Designing a nanobody against a Leptospiraceae acylphosphatase

The target was an acylphosphatase from Leptospiraceae: MDSASPQISSLRIVVHGRVQGVGFRQFTAGKARQYRIRGQVRNMPDGTVECIALADEATMKRFLADLQKGPLFSRVDRVITEKIQATEVPDFRIVY

The starting nanobody, numbered sequentially like the target, was: QVQLQESGGGLVQAGGSLRLSCAASGTTSGILLMGWYRQAPGKERELVAGITLGGTPHYADSVKSRFTISRDNAKNTVYLQMNSLKPEDTAVYYCAALLLSDLDRVYWGQGTQVTVSS

The predicted pose of the binder on its target:
Amino acid sequence: MDSASPQISSLRIVVHGRVQGVGFRQFTAGKARQYRIRGQVRNMPDGTVECIALADEATMKRFLADLQKGPLFSRVDRVITEKIQATEVPDFRIVY
Amino acid sequence: QVQLQESGGGLVQAGGSLRLSCAASGTTSGILLMGWYRQAPGKERELVAGITLGGTPHYADSVKSRFTISRDNAKNTVYLQMNSLKPEDTAVYYCAALLLSDLDRVYWGQGTQVTVSS
Repeated sequence: MDSASPQISSLRIVVHGRVQGVGFRQFTAGKARQYRIRGQVRNMPDGTVECIALADEATMKRFLADLQKGPLFSRVDRVITEKIQATEVPDFRIVY
Repeated sequence: QVQLQESGGGLVQAGGSLRLSCAASGTTSGILLMGWYRQAPGKERELVAGITLGGTPHYADSVKSRFTISRDNAKNTVYLQMNSLKPEDTAVYYCAALLLSDLDRVYWGQGTQVTVSS
């Protein structure tokens, strides 16, 4: 009998394209709360959106697919991920 | 259930102005994004302008200096002021909205024709 639980991963996610000023952070936060993902999202000075996310592999895959689509009015050119050791947080927040 | 009602289209001479409105009804959810796309005959639908719940506007390069988008959150209504109209602006203009309660679905209006004669 298998009783293995999904492992939680921490990713740094960087989204390139027309992604600032188009509601991307609010979209990301909405999706994260829908999936119960912990982490944060912020605009970066270089025009990208950075997201830190803590989730199991299956949830992370769905979340990344949603970020690749993005909200209405966005254009997502690339999504780059990096595995990290993230500081645990209780919820998902937009950081300014 | 959610409906977008467009108004304000019509025929105008080049250099003229029109003001489009789009009112959303049938939702109690906040609307994250509202805006306008347009489609000319034989072309793909393209973004014209959008505005976030917080009031941050975004414009296509072709309209940035001539069009102004605004929204009235109390009325769930978005406006597009179109100045210095050109024949190239001739298209059907569609209102679009993304609701906070349903981030997977874009709601569309039926479209309003804008025709700019030379």

All structures and outcomes described here were predicted by computer, and none was tested in an experiment.

Step 1. The first variant carried M34I+L98M. In the nanobody's CDR1, M34 only grazed target F73, while L98 in CDR3 rested on target P71. Predicted binding improved over the starting design, and the variant became the current lead. I34 remained marginal, but M98 reached target F27 and L72 as well as P71. The longer, flexible methionine probably fitted this hydrophobic patch better, although neither change was tried alone.

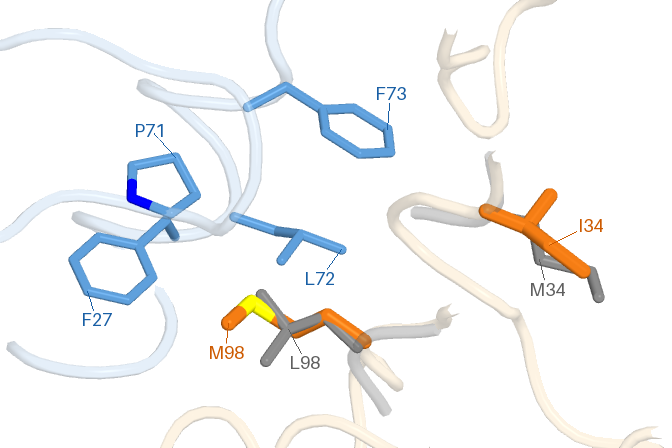
M34I+L98M is shown with the old side chains in gray, the new ones in orange and target F27, P71, L72 and F73 in blue. The close-ups each come from a single predicted structure, whose polar contacts are dashed; a bond that most other predictions lack is treated as absent in the text.

Step 2. I34T+V106G altered I34, at the edge of target F73, and CDR3 residue V106, which lay against target L72. Following these changes, the modeled complex was less stable, and both were dropped. G106 hardly reached L72, and T34 stayed marginal. Binder L32 lost target Q26 and binder L33 lost target P71 and L72, although binder L103 picked up Q26 and binder W108 picked up L72. Removing nonpolar bulk may have unsettled the packing.

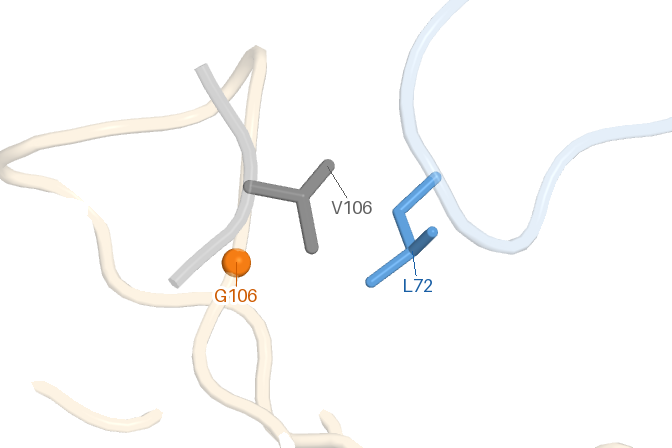
V106G is shown beside target L72.

Step 3. L32Q+D104T replaced a CDR1 leucine lying on target Q26 and F27, and a CDR3 aspartate that formed a salt bridge with target K31 near the like-charged target D66. Modeling suggested that the pair greatly loosened binding, so the current lead stayed. No reliable binding pose emerged. A polar amide in place of leucine, the removal of the bridging charge, or both could have been responsible.

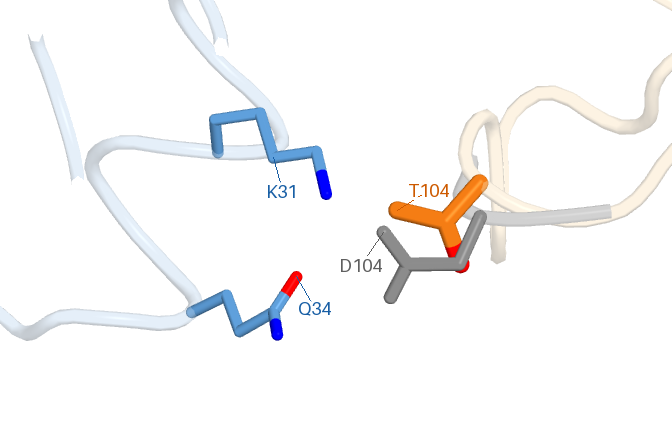
D104T is overlaid on the earlier pose, with target K31 and Q34.

Step 4. I34V+L103Q shortened the marginal I34 and put an amide in place of CDR3 residue L103, which sat on F27 and G30 of a target helix. Predicted binding deteriorated sharply, and the pair was discarded. The nanobody could not be placed with confidence. Glutamine was probably a poor partner for this nonpolar surface, though a contribution from I34V could not be excluded.

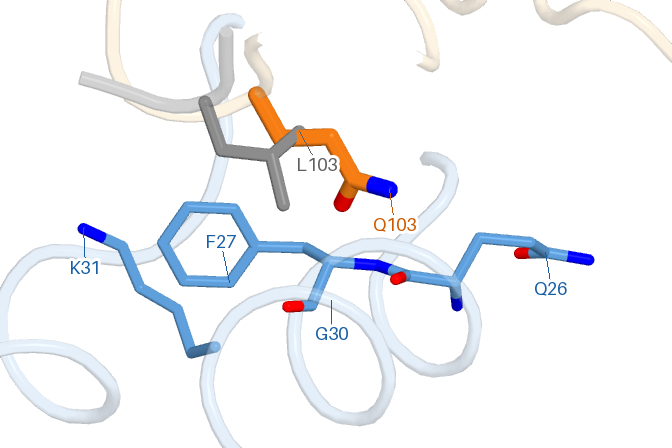
L103Q is overlaid on the earlier pose, with target Q26, F27, G30 and K31.

Step 5. L33I changed a CDR1 leucine that touched target loop residues V22, P71, L72 and F73. Afterward the complex was predicted to be more stable, and L33I joined the current lead. I33 kept V22, L72 and F73 but gave up P71, while neighboring binder L32 gained target G23. Moving the branch nearer the backbone preserved the hydrophobic character and may have seated CDR1 better.

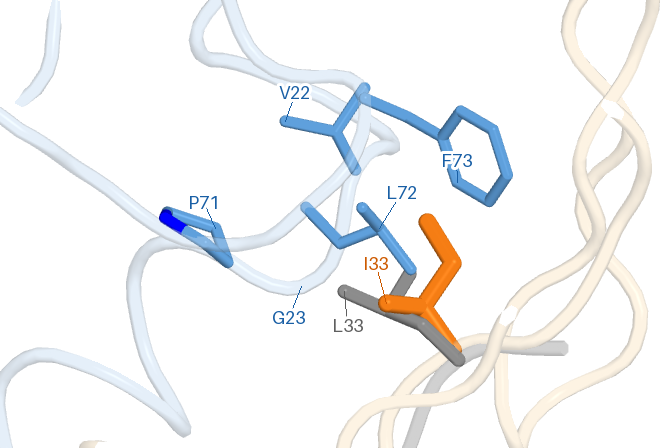
L33I is shown among target V22, G23, P71, L72 and F73.

Step 6. G50I gave a branched side chain to a CDR2 glycine that just brushed target F73. The model suggested much looser binding than for the current lead, and the change was rejected. There was no dependable pose to inspect. Glycine's lack of a side chain may have left room for the F73 ring, so a residue making little contact could still matter.

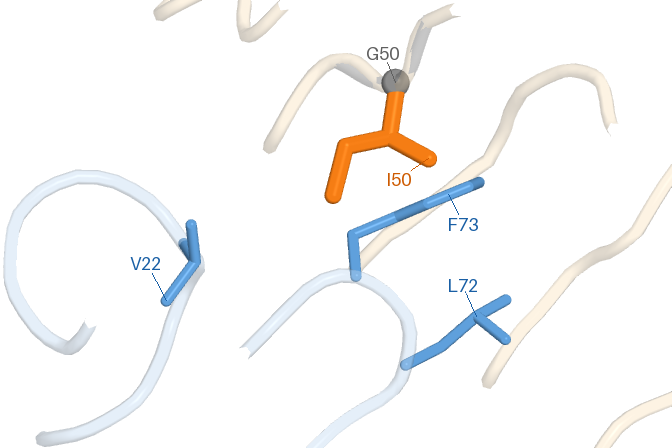
G50I is overlaid on the earlier pose, with target V22, L72 and F73.

Step 7. T56I+L103D changed CDR2 residue T56, which touched target G21, and L103, which lay across target F27, G30 and K31. Predicted binding fell far below that of the current lead, which was kept. No convincing bound arrangement was found. Burying a carboxylate against F27 would probably have been costly even with K31 nearby, but the effect of T56I was not separated out.

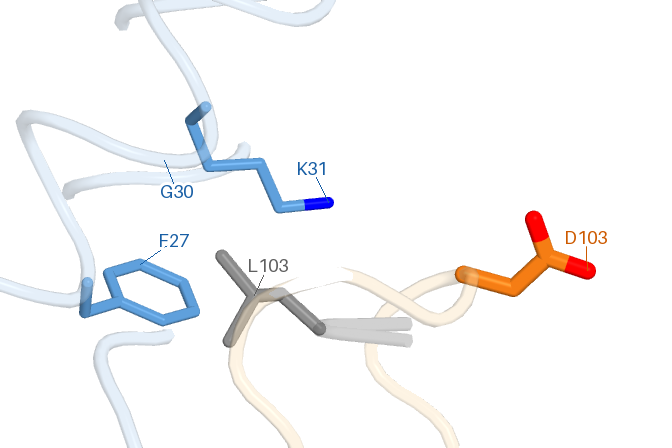
L103D is overlaid on the earlier pose, with target F27, G30 and K31.

Step 8. G35P+D104I replaced a CDR1 glycine that grazed target F73 and the aspartate paired with target K31. With these changes the computed complex was far less stable, and neither was retained. The pose was uncertain. Proline might have distorted the backbone and isoleucine could not form a salt bridge, leaving two plausible causes.

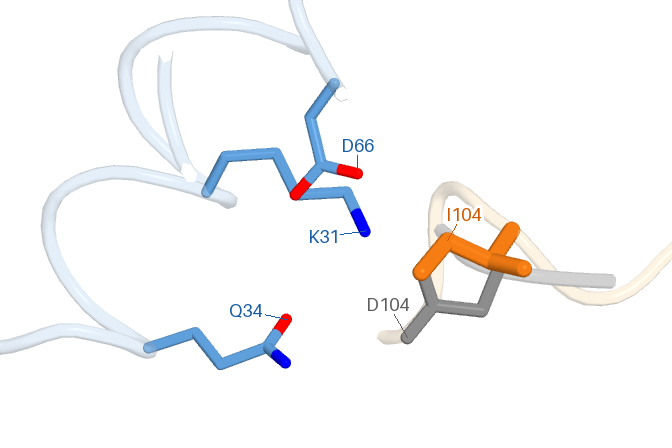
D104I is overlaid on the earlier pose, with target K31, Q34 and D66.

Step 9. T56S removed a methyl group from the CDR2 threonine resting on target G21. The modeled complex suggested essentially unchanged binding, and the current lead kept T56. Serine made the same contact with G21, so the methyl group apparently contributed little.

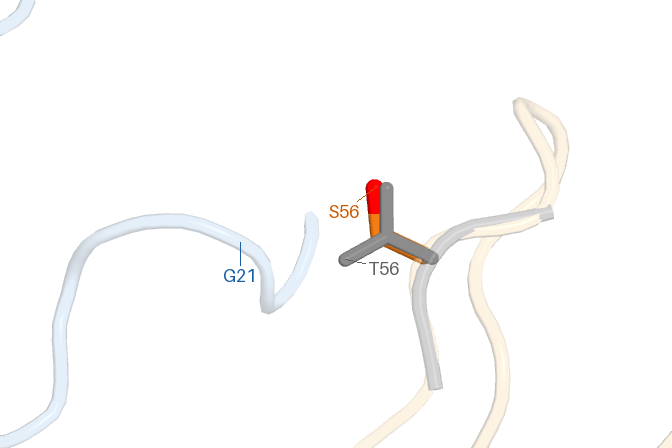
T56S is shown beside target G21.

Step 10. L32F+A96S enlarged L32, which touched target G23, Q26 and F27, and added a hydroxyl to CDR3 residue A96, at the fringe of target L72 and F73. Predicted binding deteriorated, and the pair was set aside. F32 kept G23 and F27 but traded Q26 for target P71, while S96 met L72 and binder L100 took up Q26. The rigid ring may have fitted less well than leucine, though this step alone could not distinguish the two changes.

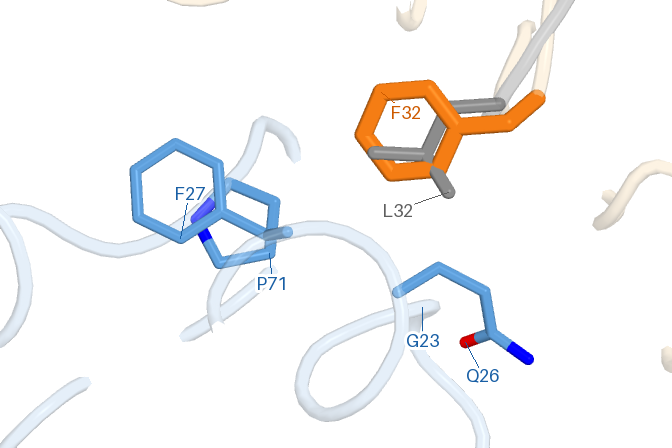
L32F is shown with target G23, Q26, F27 and P71.

Step 11. G50A+A97P altered G50, next to target F73, and CDR3 residue A97, which scarcely reached target L72. Following these changes, the predicted complex was much less stable, and the current lead stood. The model settled on no trustworthy pose. Even a methyl group at position 50 might have crowded F73, or proline might have strained the base of CDR3.

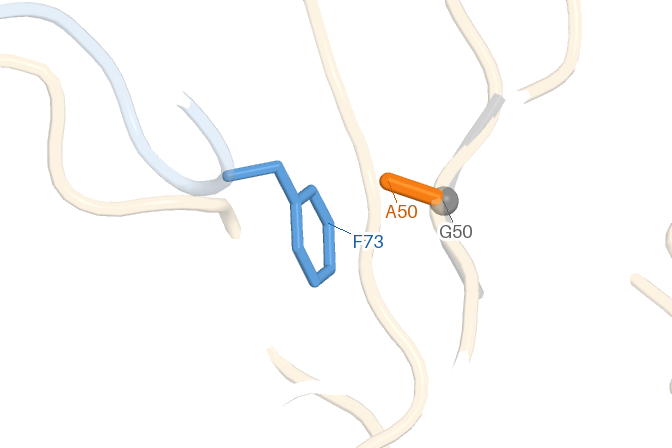
G50A is overlaid on the earlier pose, with target F73.

Step 12. G50L+A97Y put larger side chains at the same two positions, which lightly touched target F73 and L72, respectively. Modeling suggested that binding loosened greatly, and both changes were dropped. The nanobody's placement could not be established. Crowding was a reasonable inference, consistent with G50I, although the tyrosine could also have contributed.

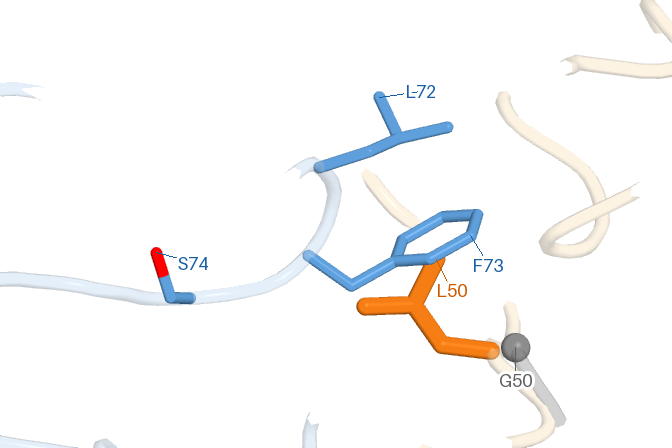
G50L is overlaid on the earlier pose, with target L72, F73 and S74.

Step 13. L103F put an aromatic ring in place of the leucine on target F27, G30 and K31. Computed binding deteriorated markedly, so L103 stayed. F103 touched target Q26, F27 and G30 but not K31. Elsewhere, binder L32 lost F27, and binder H58 left target R18 for target V22 and the backbone of target G21. The ring seemed to shift the wider interface, suggesting that it was too large for the site.

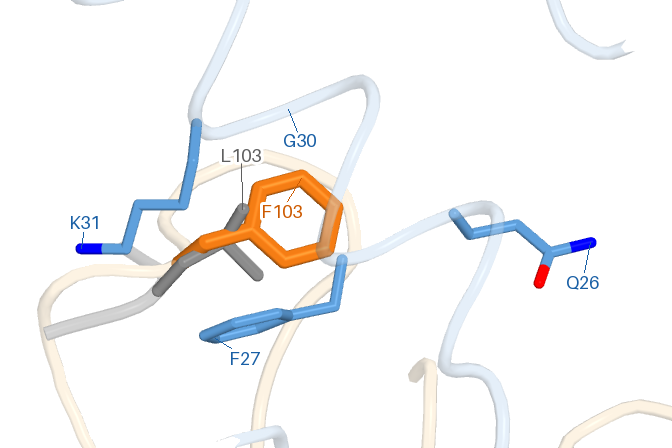
L103F is shown with target Q26, F27, G30 and K31.

Step 14. L103I exchanged the same leucine, on target F27, G30 and K31, for its isomer. The resulting complex was predicted to be far less stable, and the change was rejected. I103 kept all three partners, binder H58 gained target V22, and binder D104 hydrogen-bonded to target Q34 while moving clear of target D66. These contacts did not explain the loss, although the result hinted that leucine's exact shape mattered.

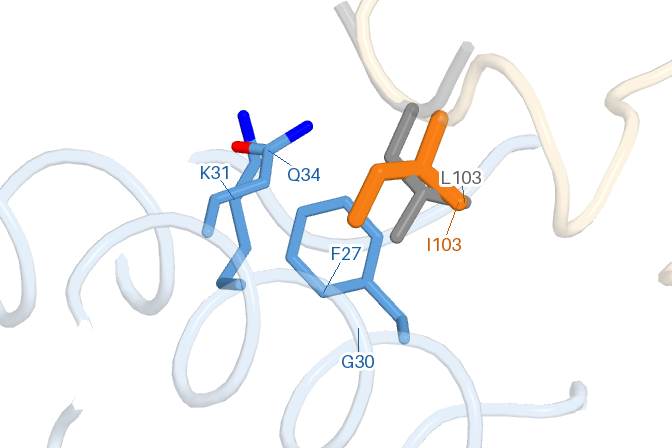
L103I is shown with target F27, G30, K31 and Q34.

Step 15. L32F was next made alone, replacing the leucine against target G23, Q26 and F27. The modeled complex suggested looser binding, and the current lead kept L32. F32 held G23 and Q26 but lost F27, while binder I33 lost target V22 and binder T56 lost target G21. Phenylalanine was therefore unfavorable even without A96S, perhaps because in neither variant did it reach all of leucine's partners.

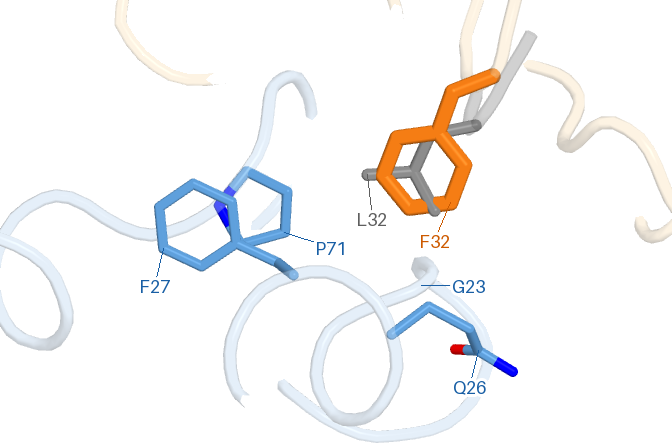
L32F is shown as a single change, with target G23, Q26, F27 and P71.

Step 16. M98A trimmed the CDR3 methionine that spanned target F27, P71 and L72. Predicted binding dropped steeply relative to the current lead, and M98 was retained. No pose could be assigned reliably. Alanine was probably too short to fill the space between the target's helix and loop, which leucine and methionine had both occupied.

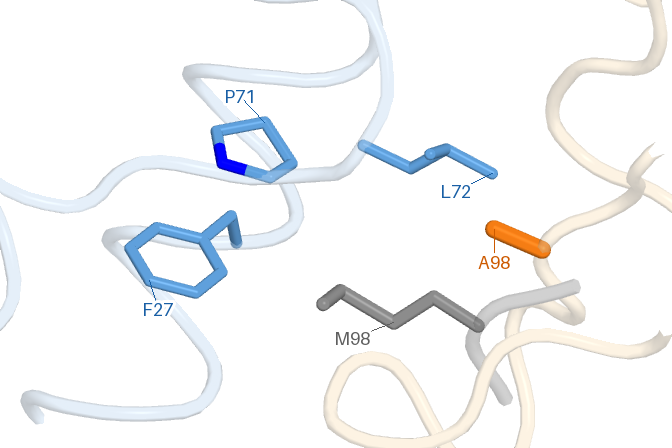
M98A is shown with target F27, P71 and L72.

Step 17. L53R+H58T changed two CDR2 residues: L53 had no lasting contact with the target, while H58 lay against target R18 and hydrogen-bonded to it. Following these changes, the modeled complex was more stable, and the variant became the current lead. T58 lost the hydrogen bond but touched both R18 and target V22, and binder framework residue Y37 gained a hydrogen bond to the backbone of target F73. The smaller threonine may have let the nanobody settle closer. R53 found no steady partner, but an indirect contribution remained possible.

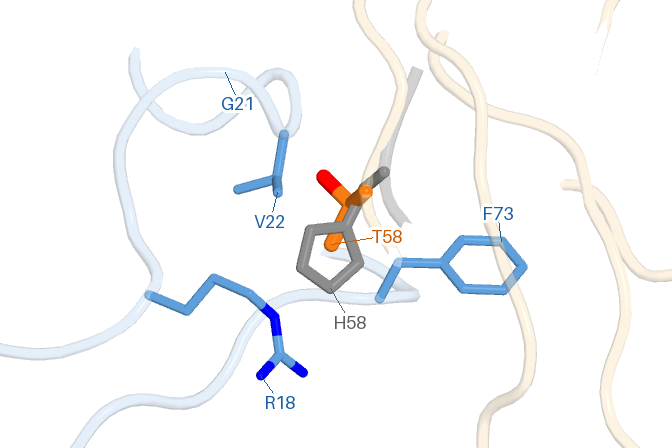
H58T is shown with target R18, G21, V22 and F73.

Step 18. A96P replaced the alanine at the base of CDR3 that skimmed target L72 and F73. The model suggested far looser binding, and the change was discarded. The bound arrangement was unresolved. Proline lacks a backbone NH and restricts the chain, so it may have disrupted the strand leading into CDR3.

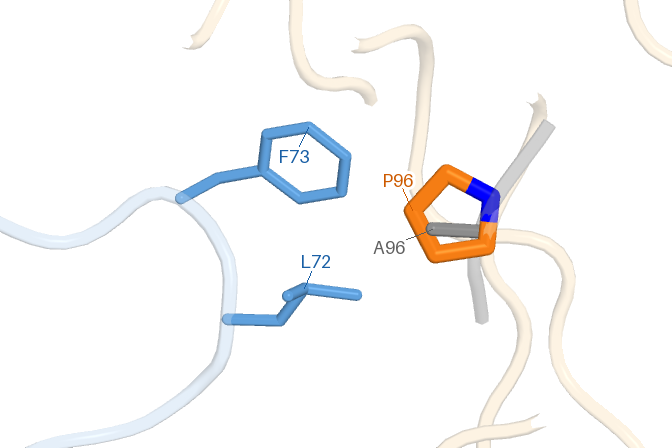
A96P is overlaid on the earlier pose, with target L72 and F73.

The best design was the lead from step 17, carrying L33I+M34I+L53R+H58T+L98M. It had a confidently modeled interface and was predicted to bind far better than the starting nanobody.

Its sequence was: QVQLQESGGGLVQAGGSLRLSCAASGTTSGILIIGWYRQAPGKERELVAGITRGGTPTYADSVKSRFTISRDNAKNTVYLQMNSLKPEDTAVYYCAAMLLSDLDRVYWGQGTQVTVSS

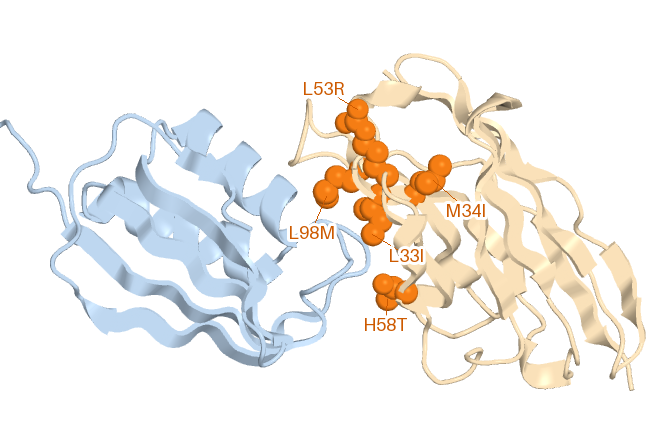
The whole final complex is shown with the target in pale blue, the nanobody in pale orange and the side chains that differ from the start as orange spheres.

Taken together, the predictions favored closely fitted, nonaromatic hydrophobic side chains in CDR1 and CDR3, set against the target's helix around F27 and its loops around V22 and P71 to F73. Binder L32 and L103 covered the helix, I33 joined the two loops, and M98 bridged helix and loop. Binder Y37, L47 and V106 completed the packing around target L72 and F73. Shape appeared to count as much as hydrophobicity, since exchanging leucine for isoleucine helped at position 33 and cost heavily at 103.

At the rim, the favored design had small polar residues in CDR2: T52 on target V22, threonine at 56 on target G21, where serine served equally, and T58, introduced together with R53, on target R18 and V22. It also kept binder D104 paired with target K31, although that salt bridge was never probed alone. The predictions favored keeping glycine at binder position 50 and disfavored phenylalanine at 32, alanine at 98 and every variant that replaced L103. Variants with proline at 35, 96 or 97 also fared badly, though only A96P was tried by itself.